Researcher: Which surface does this minibinder cover on its target, a TPM domain-containing protein?

The target sequence is: MEPQRILDLFLYATPTLITGLIAYYFFKEHTKNEDGRRRFLLKKDLQVNSMPLRLQAYERMVLFLERISPTKLLIRVTPTSSEKEQYESLLIQSIEQEFEHNLSQQIYISDKCWGIILAAKNATIQIIRKASLSEKTDTANKLREVILTEMMDRNSPSDAALSFIKSEVSDLW

The 63-residue starting binder is: SEKERIRRAVARSLKEAVRIMKKNGVEPTFIYAVAMHVAYTYFDLDDPGLDKLLDEVKEILNQ

Backbone model:
Amino acid sequence: MEPQRILDLFLYATPTLITGLIAYYFFKEHTKNEDGRRRFLLKKDLQVNSMPLRLQAYERMVLFLERISPTKLLIRVTPTSSEKEQYESLLIQSIEQEFEHNLSQQIYISDKCWGIILAAKNATIQIIRKASLSEKTDTANKLREVILTEMMDRNSPSDAALSFIKSEVSDLW
Amino acid sequence: SEKERIRRAVARSLKEAVRIMKKNGVEPTFIYAVAMHVAYTYFDLDDPGLDKLLDEVKEILNQ
Repeated sequence: MEPQRILDLFLYATPTLITGLIAYYFFKEHTKNEDGRRRFLLKKDLQVNSMPLRLQAYERMVLFLERISPTKLLIRVTPTSSEKEQYESLLIQSIEQEFEHNLSQQIYISDKCWGIILAAKNATIQIIRKASLSEKTDTANKLREVILTEMMDRNSPSDAALSFIKSEVSDLW
Repeated sequence: SEKERIRRAVARSLKEAVRIMKKNGVEPTFIYAVAMHVAYTYFDLDDPGLDKLLDEVKEILNQ
């Protein structure tokens, strides 16, 4: 089998493997939630006493998701040079730093909600990376234009996560 | 082209994975976020196939 055909097989298999691994990982999380139902009911009284911390954690997650939304992120983080790769790295770094500041909040948030937040962060990073790879994108300012233009009429990944958080918070009351 | 073949394979695989996840009771919001991540990984942002794929995923999730 020629090396080019081996590489092609990897390229075709990679999307399926990534999709399957992500689905398997989150399917496993769903099955785990069923096993934990009884323990959840026993913890309900303890969670009432931690309610202010839980609400604060959800508020921080809403702020995180708003701050990484492409339109708001691009307003806040501007290019320091004309080089698109430097701006791409700056945007991704800004997202990861915001996320790192909130890592401890995961103990106050459901595993399902945390998984949705992580998925939204990763999808947002992929939007930035894909925009940087566009043939139209040759400068940092063009990278900004491409992201804004392509995301103007789309729901961002953070919009989907925000809708879920609002629903979950309303269930706390 | 080779990239188009990859994109069609990804679209088919993603939609099937979405159907499986939904059938097994996975939260639709989570499924859609994963689908967005996969779609943005393999499709160019200006590809009309990207919007079509995401719309098809939404349709599967709303069935």

Modeller: The site is mostly helical, with alanines and larger hydrophobic side chains bordered by polar and charged residues. Every structure and binding outcome here is computed, not measured.

Researcher: What does T29I do in the binder's second helix?

Modeller: It is predicted to diminish binding. Isoleucine removes a hydroxyl and adds bulk, but neither the start nor the variant can be placed reliably on the target, so contacts offer no explanation.

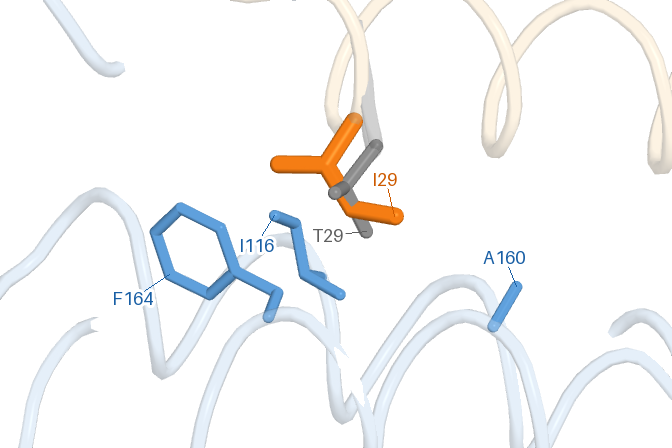
T29I beside target Ile116, Ala160 and Phe164, with the old side chain gray, the new one orange and target residues blue. Only one of the repeated predictions is pictured each time, with dashes for its possible hydrogen bonds; the description keeps to bonds found in a majority of the models.

Researcher: And Y42F, further along that helix?

Modeller: The calculation disfavors it. The ring stays and its hydroxyl goes, with the binder's placement still uncertain.

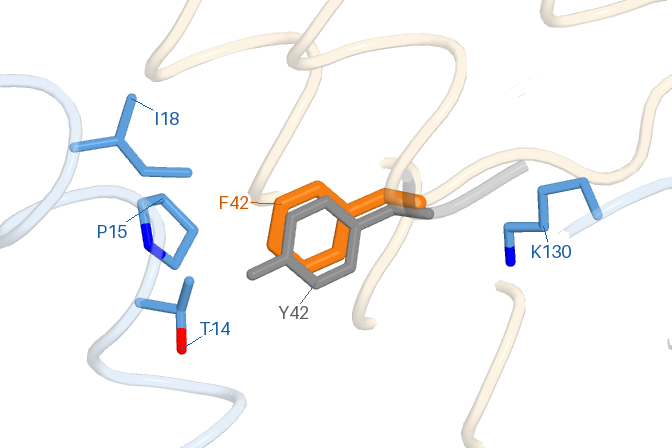
Y42F with target Thr14, Pro15, Ile18 and Lys130.

Researcher: What about E2R+V38L+L45F?

Modeller: This step is also disfavored. It reverses a charge in the first helix and enlarges hydrophobic residues in the second helix and following loop. Without a dependable pose, the cause stays open.

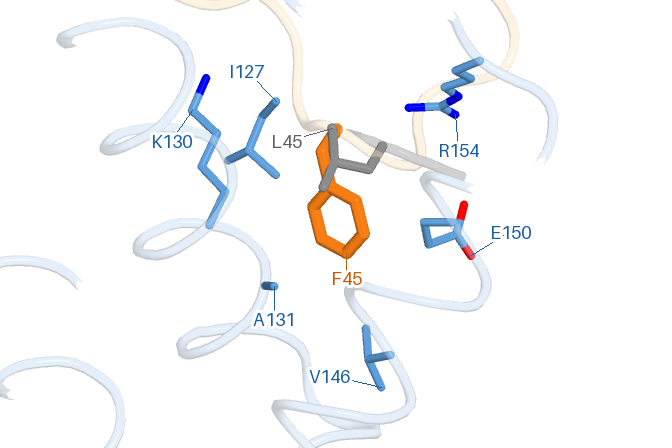
L45F with target Ile127, Ala131, Glu150 and Arg154.

Researcher: How does the loop replacement D44S fare?

Modeller: Predicted binding diminishes. Serine removes a negative charge, but neither version docks clearly enough to identify a partner for it.

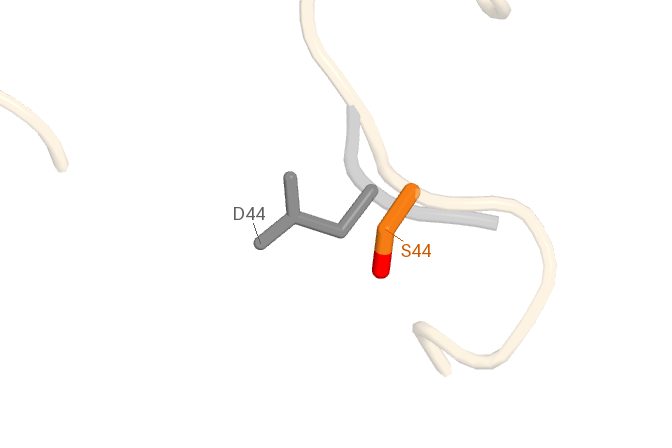
D44S with the old binder superimposed on the new pose and no target residue near enough to draw.

Researcher: What happens with L14V+F30Y+L45F?

Modeller: It is disfavored, so the start remains the working design. A first-helix side chain shrinks, a second-helix ring gains a hydroxyl, and the loop leucine turns aromatic. No trustworthy complex emerges to explain the loss.

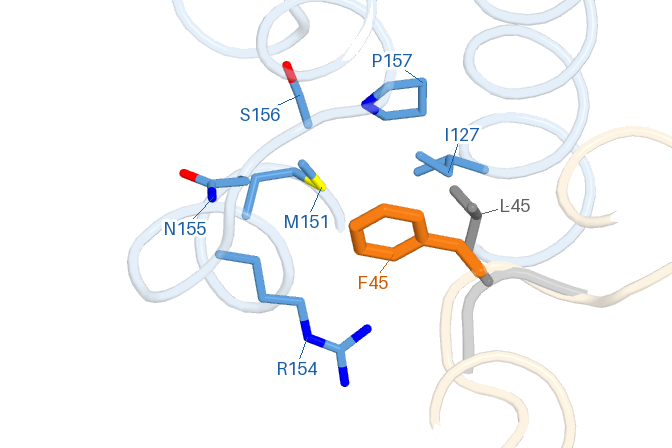
L45F with target Ile127, Met151 and Arg154, the old binder overlaid on the new pose.

Researcher: And H37F, in the second helix?

Modeller: It is predicted to boost binding and joins the working design. The binder now takes a well-defined pose, with its Phe37 against target Ile116, Ala119, Ala120, Ala123 and Pro157. That nonpolar patch probably suits a phenyl ring better than histidine, whose nitrogens are costly to bury without hydrogen-bond partners.

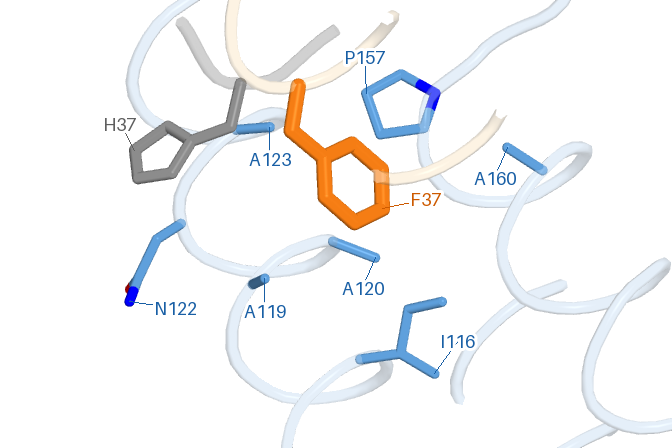
H37F with target Ile116, Ala119, Ala120, Ala123 and Pro157.

Researcher: What does S13L+F30K+Y32F do?

Modeller: The calculation strongly disfavors it. Beforehand, binder Phe30 rests against target Tyr25, Lys112, Ile116 and Phe164, while binder Ser13 and Tyr32 only graze target Pro15 and Asn155, respectively. Afterward, the pose is unreliable. Putting a positive charge into a largely hydrophobic patch beside another lysine is a plausible cause, although this step does not isolate it.

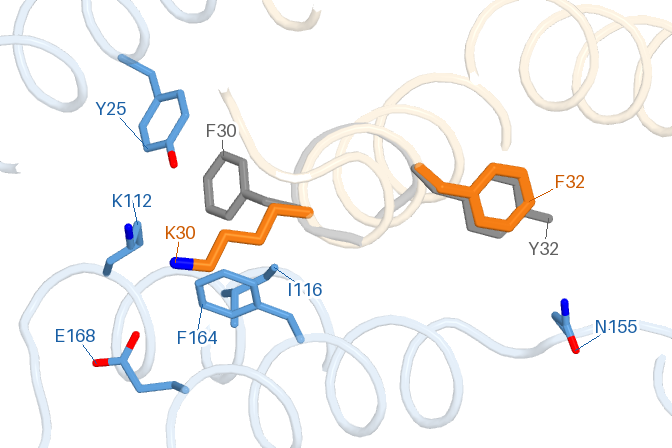
F30K+Y32F overlaid on the earlier pose, with target Tyr25, Lys112, Ile116, Asn155 and Phe164.

Researcher: How does T29I behave with the binder's Phe37 present?

Modeller: It is predicted to diminish binding sharply. Binder Thr29 lies against target Ser163 and Phe164, and with isoleucine the binder loses its clear placement. The larger side chain may fit this spot poorly.

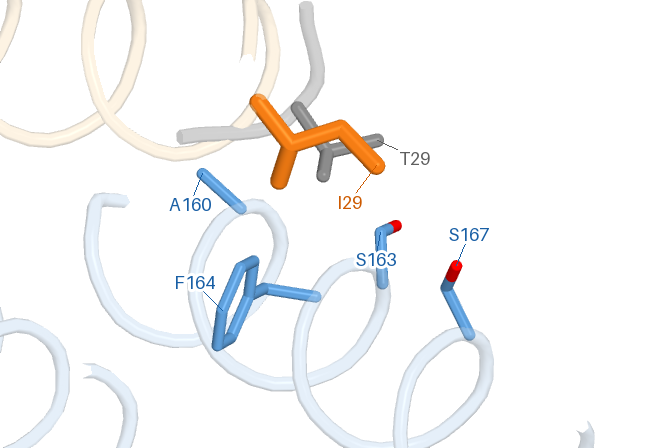
T29I with target Ala160, Ser163, Phe164 and Ser167.

Researcher: What about S13R, in the first helix?

Modeller: Predicted binding is essentially unchanged, and the replacement is not kept. Binder Ser13 merely brushes target Pro15, and arginine finds no lasting partner, suggesting a peripheral position.

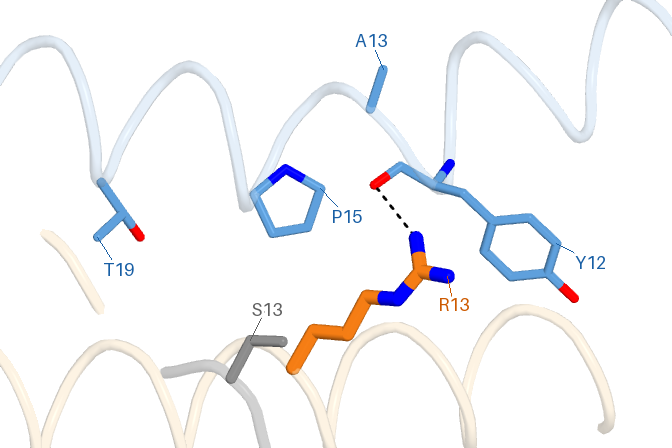
S13R with target Tyr12, Ala13, Pro15 and Thr19.

Researcher: And R5E+A33L+M36Q?

Modeller: This step is predicted to boost binding greatly, and all three replacements enter the working design. In the second helix, binder Ala33 contacts target Ile116 and Ala160, whereas leucine spans target Ile116, Ala119, Ala120 and Pro157. It plausibly fills space left by those small alanines. Binder Met36 lies along target Asn155, Ser156, Pro157 and Ala160; glutamine keeps the proline contact and hydrogen-bonds to the Asn155 backbone. Binder position 5, in the first helix, has no persistent contact in either form.

The pose also shifts. Binder Phe30 leaves target Lys112 and Phe164 and gains Gly115, while binder Thr29 reaches target Ile116. Binder Glu27 loses a hydrogen bond to target Ser167 and settles against Lys112. No single replacement can take the credit.

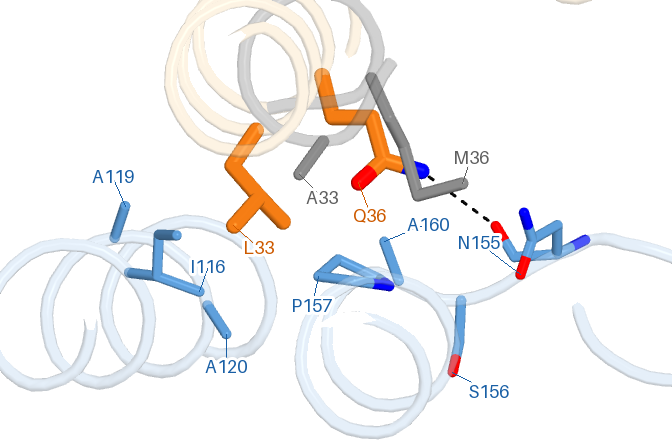
A33L+M36Q with target Ile116, Ala119, Ala120, Asn155 and Pro157.

Researcher: What does T29I do in this shifted pose?

Modeller: It is again disfavored. Threonine and isoleucine both touch target Ile116 and Phe164, so the contacts do not explain the difference. Hydrophobic neighbors alone do not guarantee that a more hydrophobic side chain helps.

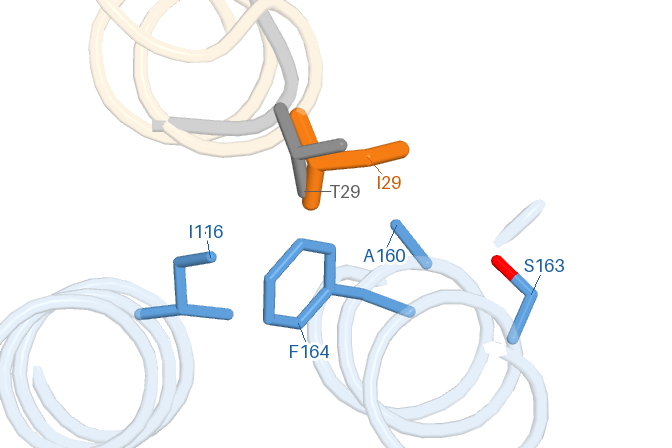
T29I with target Ile116, Ala160, Ser163 and Phe164.

Researcher: How about V34T+Y42M+F43I, in the second helix and following loop?

Modeller: Modelled binding diminishes. Binder position 34 has no stable contact either way. Methionine at binder position 42 loses tyrosine's faint touch on target Thr14, and positions 42 and 43 still just skim target Lys130. Elsewhere, binder Tyr40 loses target Gln126, binder Leu45 trades target Ile127 for Lys130, and binder Leu33 gains target Ala160. The replacements may act indirectly, by altering how their neighbors sit.

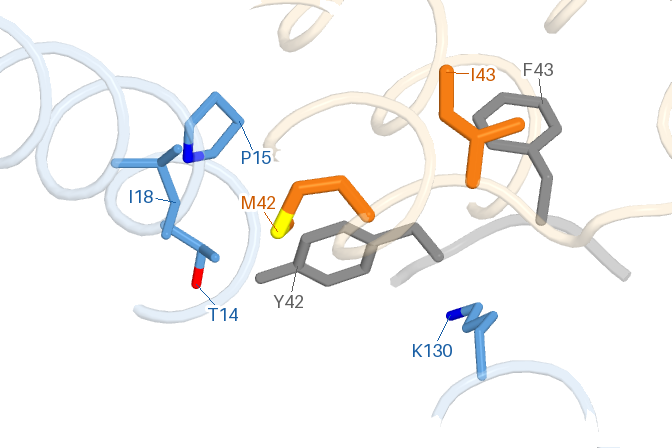
Y42M+F43I with target Thr14, Pro15, Ile18 and Lys130.

Researcher: What comes of T29V+V34L+Q36M, all in the second helix?

Modeller: The calculation is about neutral, and the working design stays. Binder Val29 retains threonine's contacts with target Ile116 and Phe164, and binder Leu34 just reaches target Ile22. Binder Met36 gives up the hydrogen bond to target Asn155 and lies against Ser156 and Pro157. That bond may be dispensable, or the other changes may offset its loss.

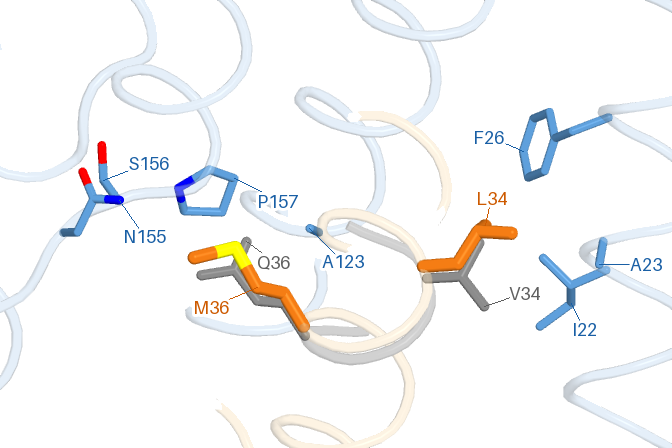
V34L+Q36M with target Ile22, Asn155, Ser156 and Pro157.

Researcher: And D46Y, in the loop?

Modeller: Predicted binding holds roughly level, so aspartate stays. Binder Asp46 forms a salt bridge with target Lys136, while tyrosine leans on target Lys136, Val146 and Glu150. The broader packing seems to compensate for the lost charge pair.

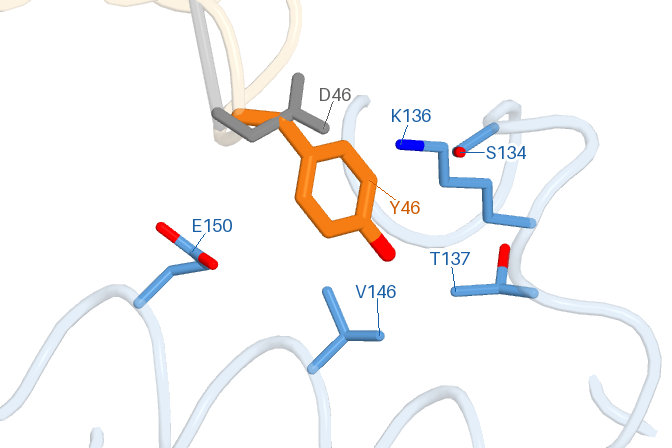
D46Y with target Lys136, Val146 and Glu150.

Researcher: What does L33F do?

Modeller: It is heavily disfavored by the calculation. Binder Leu33 nestles among target Ile116, Ala119, Ala120 and Pro157, but phenylalanine leaves no convincing docked arrangement. This patch accommodates alanine and leucine, so the rigid ring is probably too bulky or poorly shaped for it.

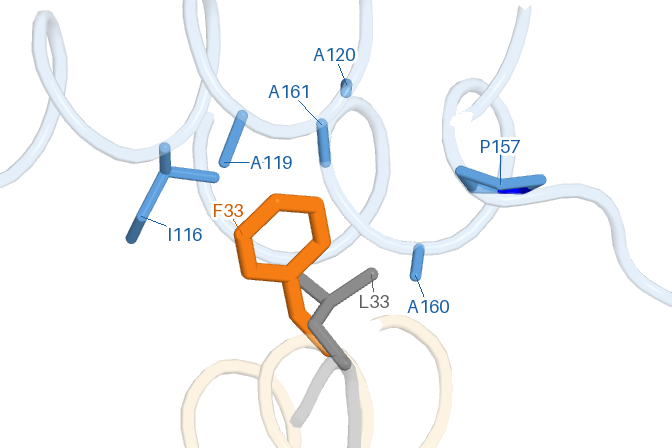
L33F with target Ile116, Ala119, Ala120, Pro157 and Ala160.

Researcher: How about E27M, in the loop before the second helix?

Modeller: It is predicted to diminish binding. Binder Glu27 touches target Lys112 and Phe164 and forms a salt bridge with that lysine. Methionine keeps both neighbors and adds target Ile116, but cannot pair charges. Binder Tyr40 and Leu45 gain target Met151 and Ile147, respectively, while binder Thr41 loses a backbone hydrogen bond with target Lys130. The added packing apparently fails to repay the lost polar interactions.

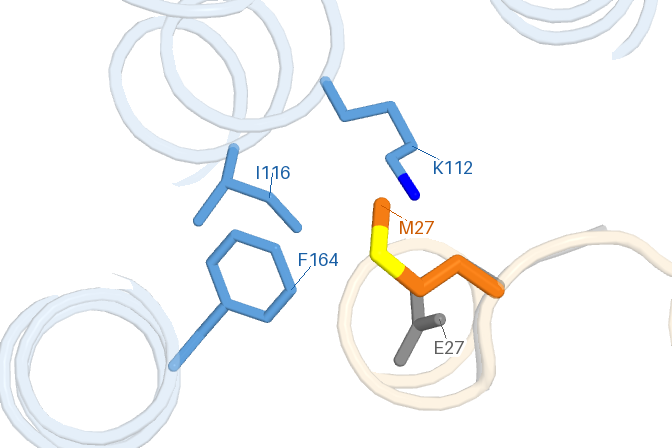
E27M with target Lys112, Ile116 and Phe164.

Researcher: Which design comes out best overall?

Modeller: The calculation favors R5E+A33L+M36Q+H37F, by a wide margin over the start. Its sequence is: SEKEEIRRAVARSLKEAVRIMKKNGVEPTFIYLVAQFVAYTYFDLDDPGLDKLLDEVKEILNQ

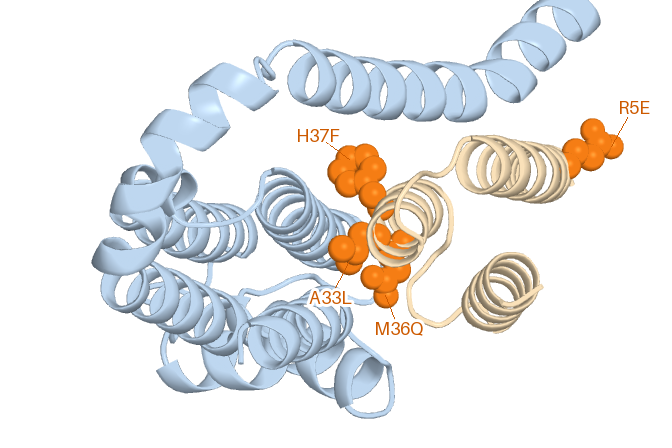
The whole final complex, with the target pale blue, the binder pale orange and side chains that differ from the start as orange spheres.

Researcher: What does this target want from a binder?

Modeller: The predictions favor a helix presenting well-fitted hydrophobic side chains to the alanine-rich surface. At the center, binder Leu33 covers target Ile116, Ala119, Ala120 and Pro157, and binder Phe37, in the final pose, meets target Asn122, Ala123 and Gln126. The binder's aromatic Phe30, Tyr32 and Tyr40 extend this face, and its Leu45 reaches target Ile127 and Ala131.

Around that core, the favored design pairs acids with the target's basic residues: binder Glu27, Asp44, Asp46 and Asp51 meet target Lys112, Lys130, Lys136 and Arg154, respectively. Binder Gln36 and Thr41 add hydrogen bonds. There is some latitude, since tyrosine is tolerated at binder position 46 and, in combination, methionine at 36.

On the binder, the predictions argue against phenylalanine at 33, isoleucine at 29, methionine in place of Glu27 and, less certainly, lysine at 30. They favor a compact side chain at 29, leucine at 33 and a nonpolar ring at 37, framed by complementary charges.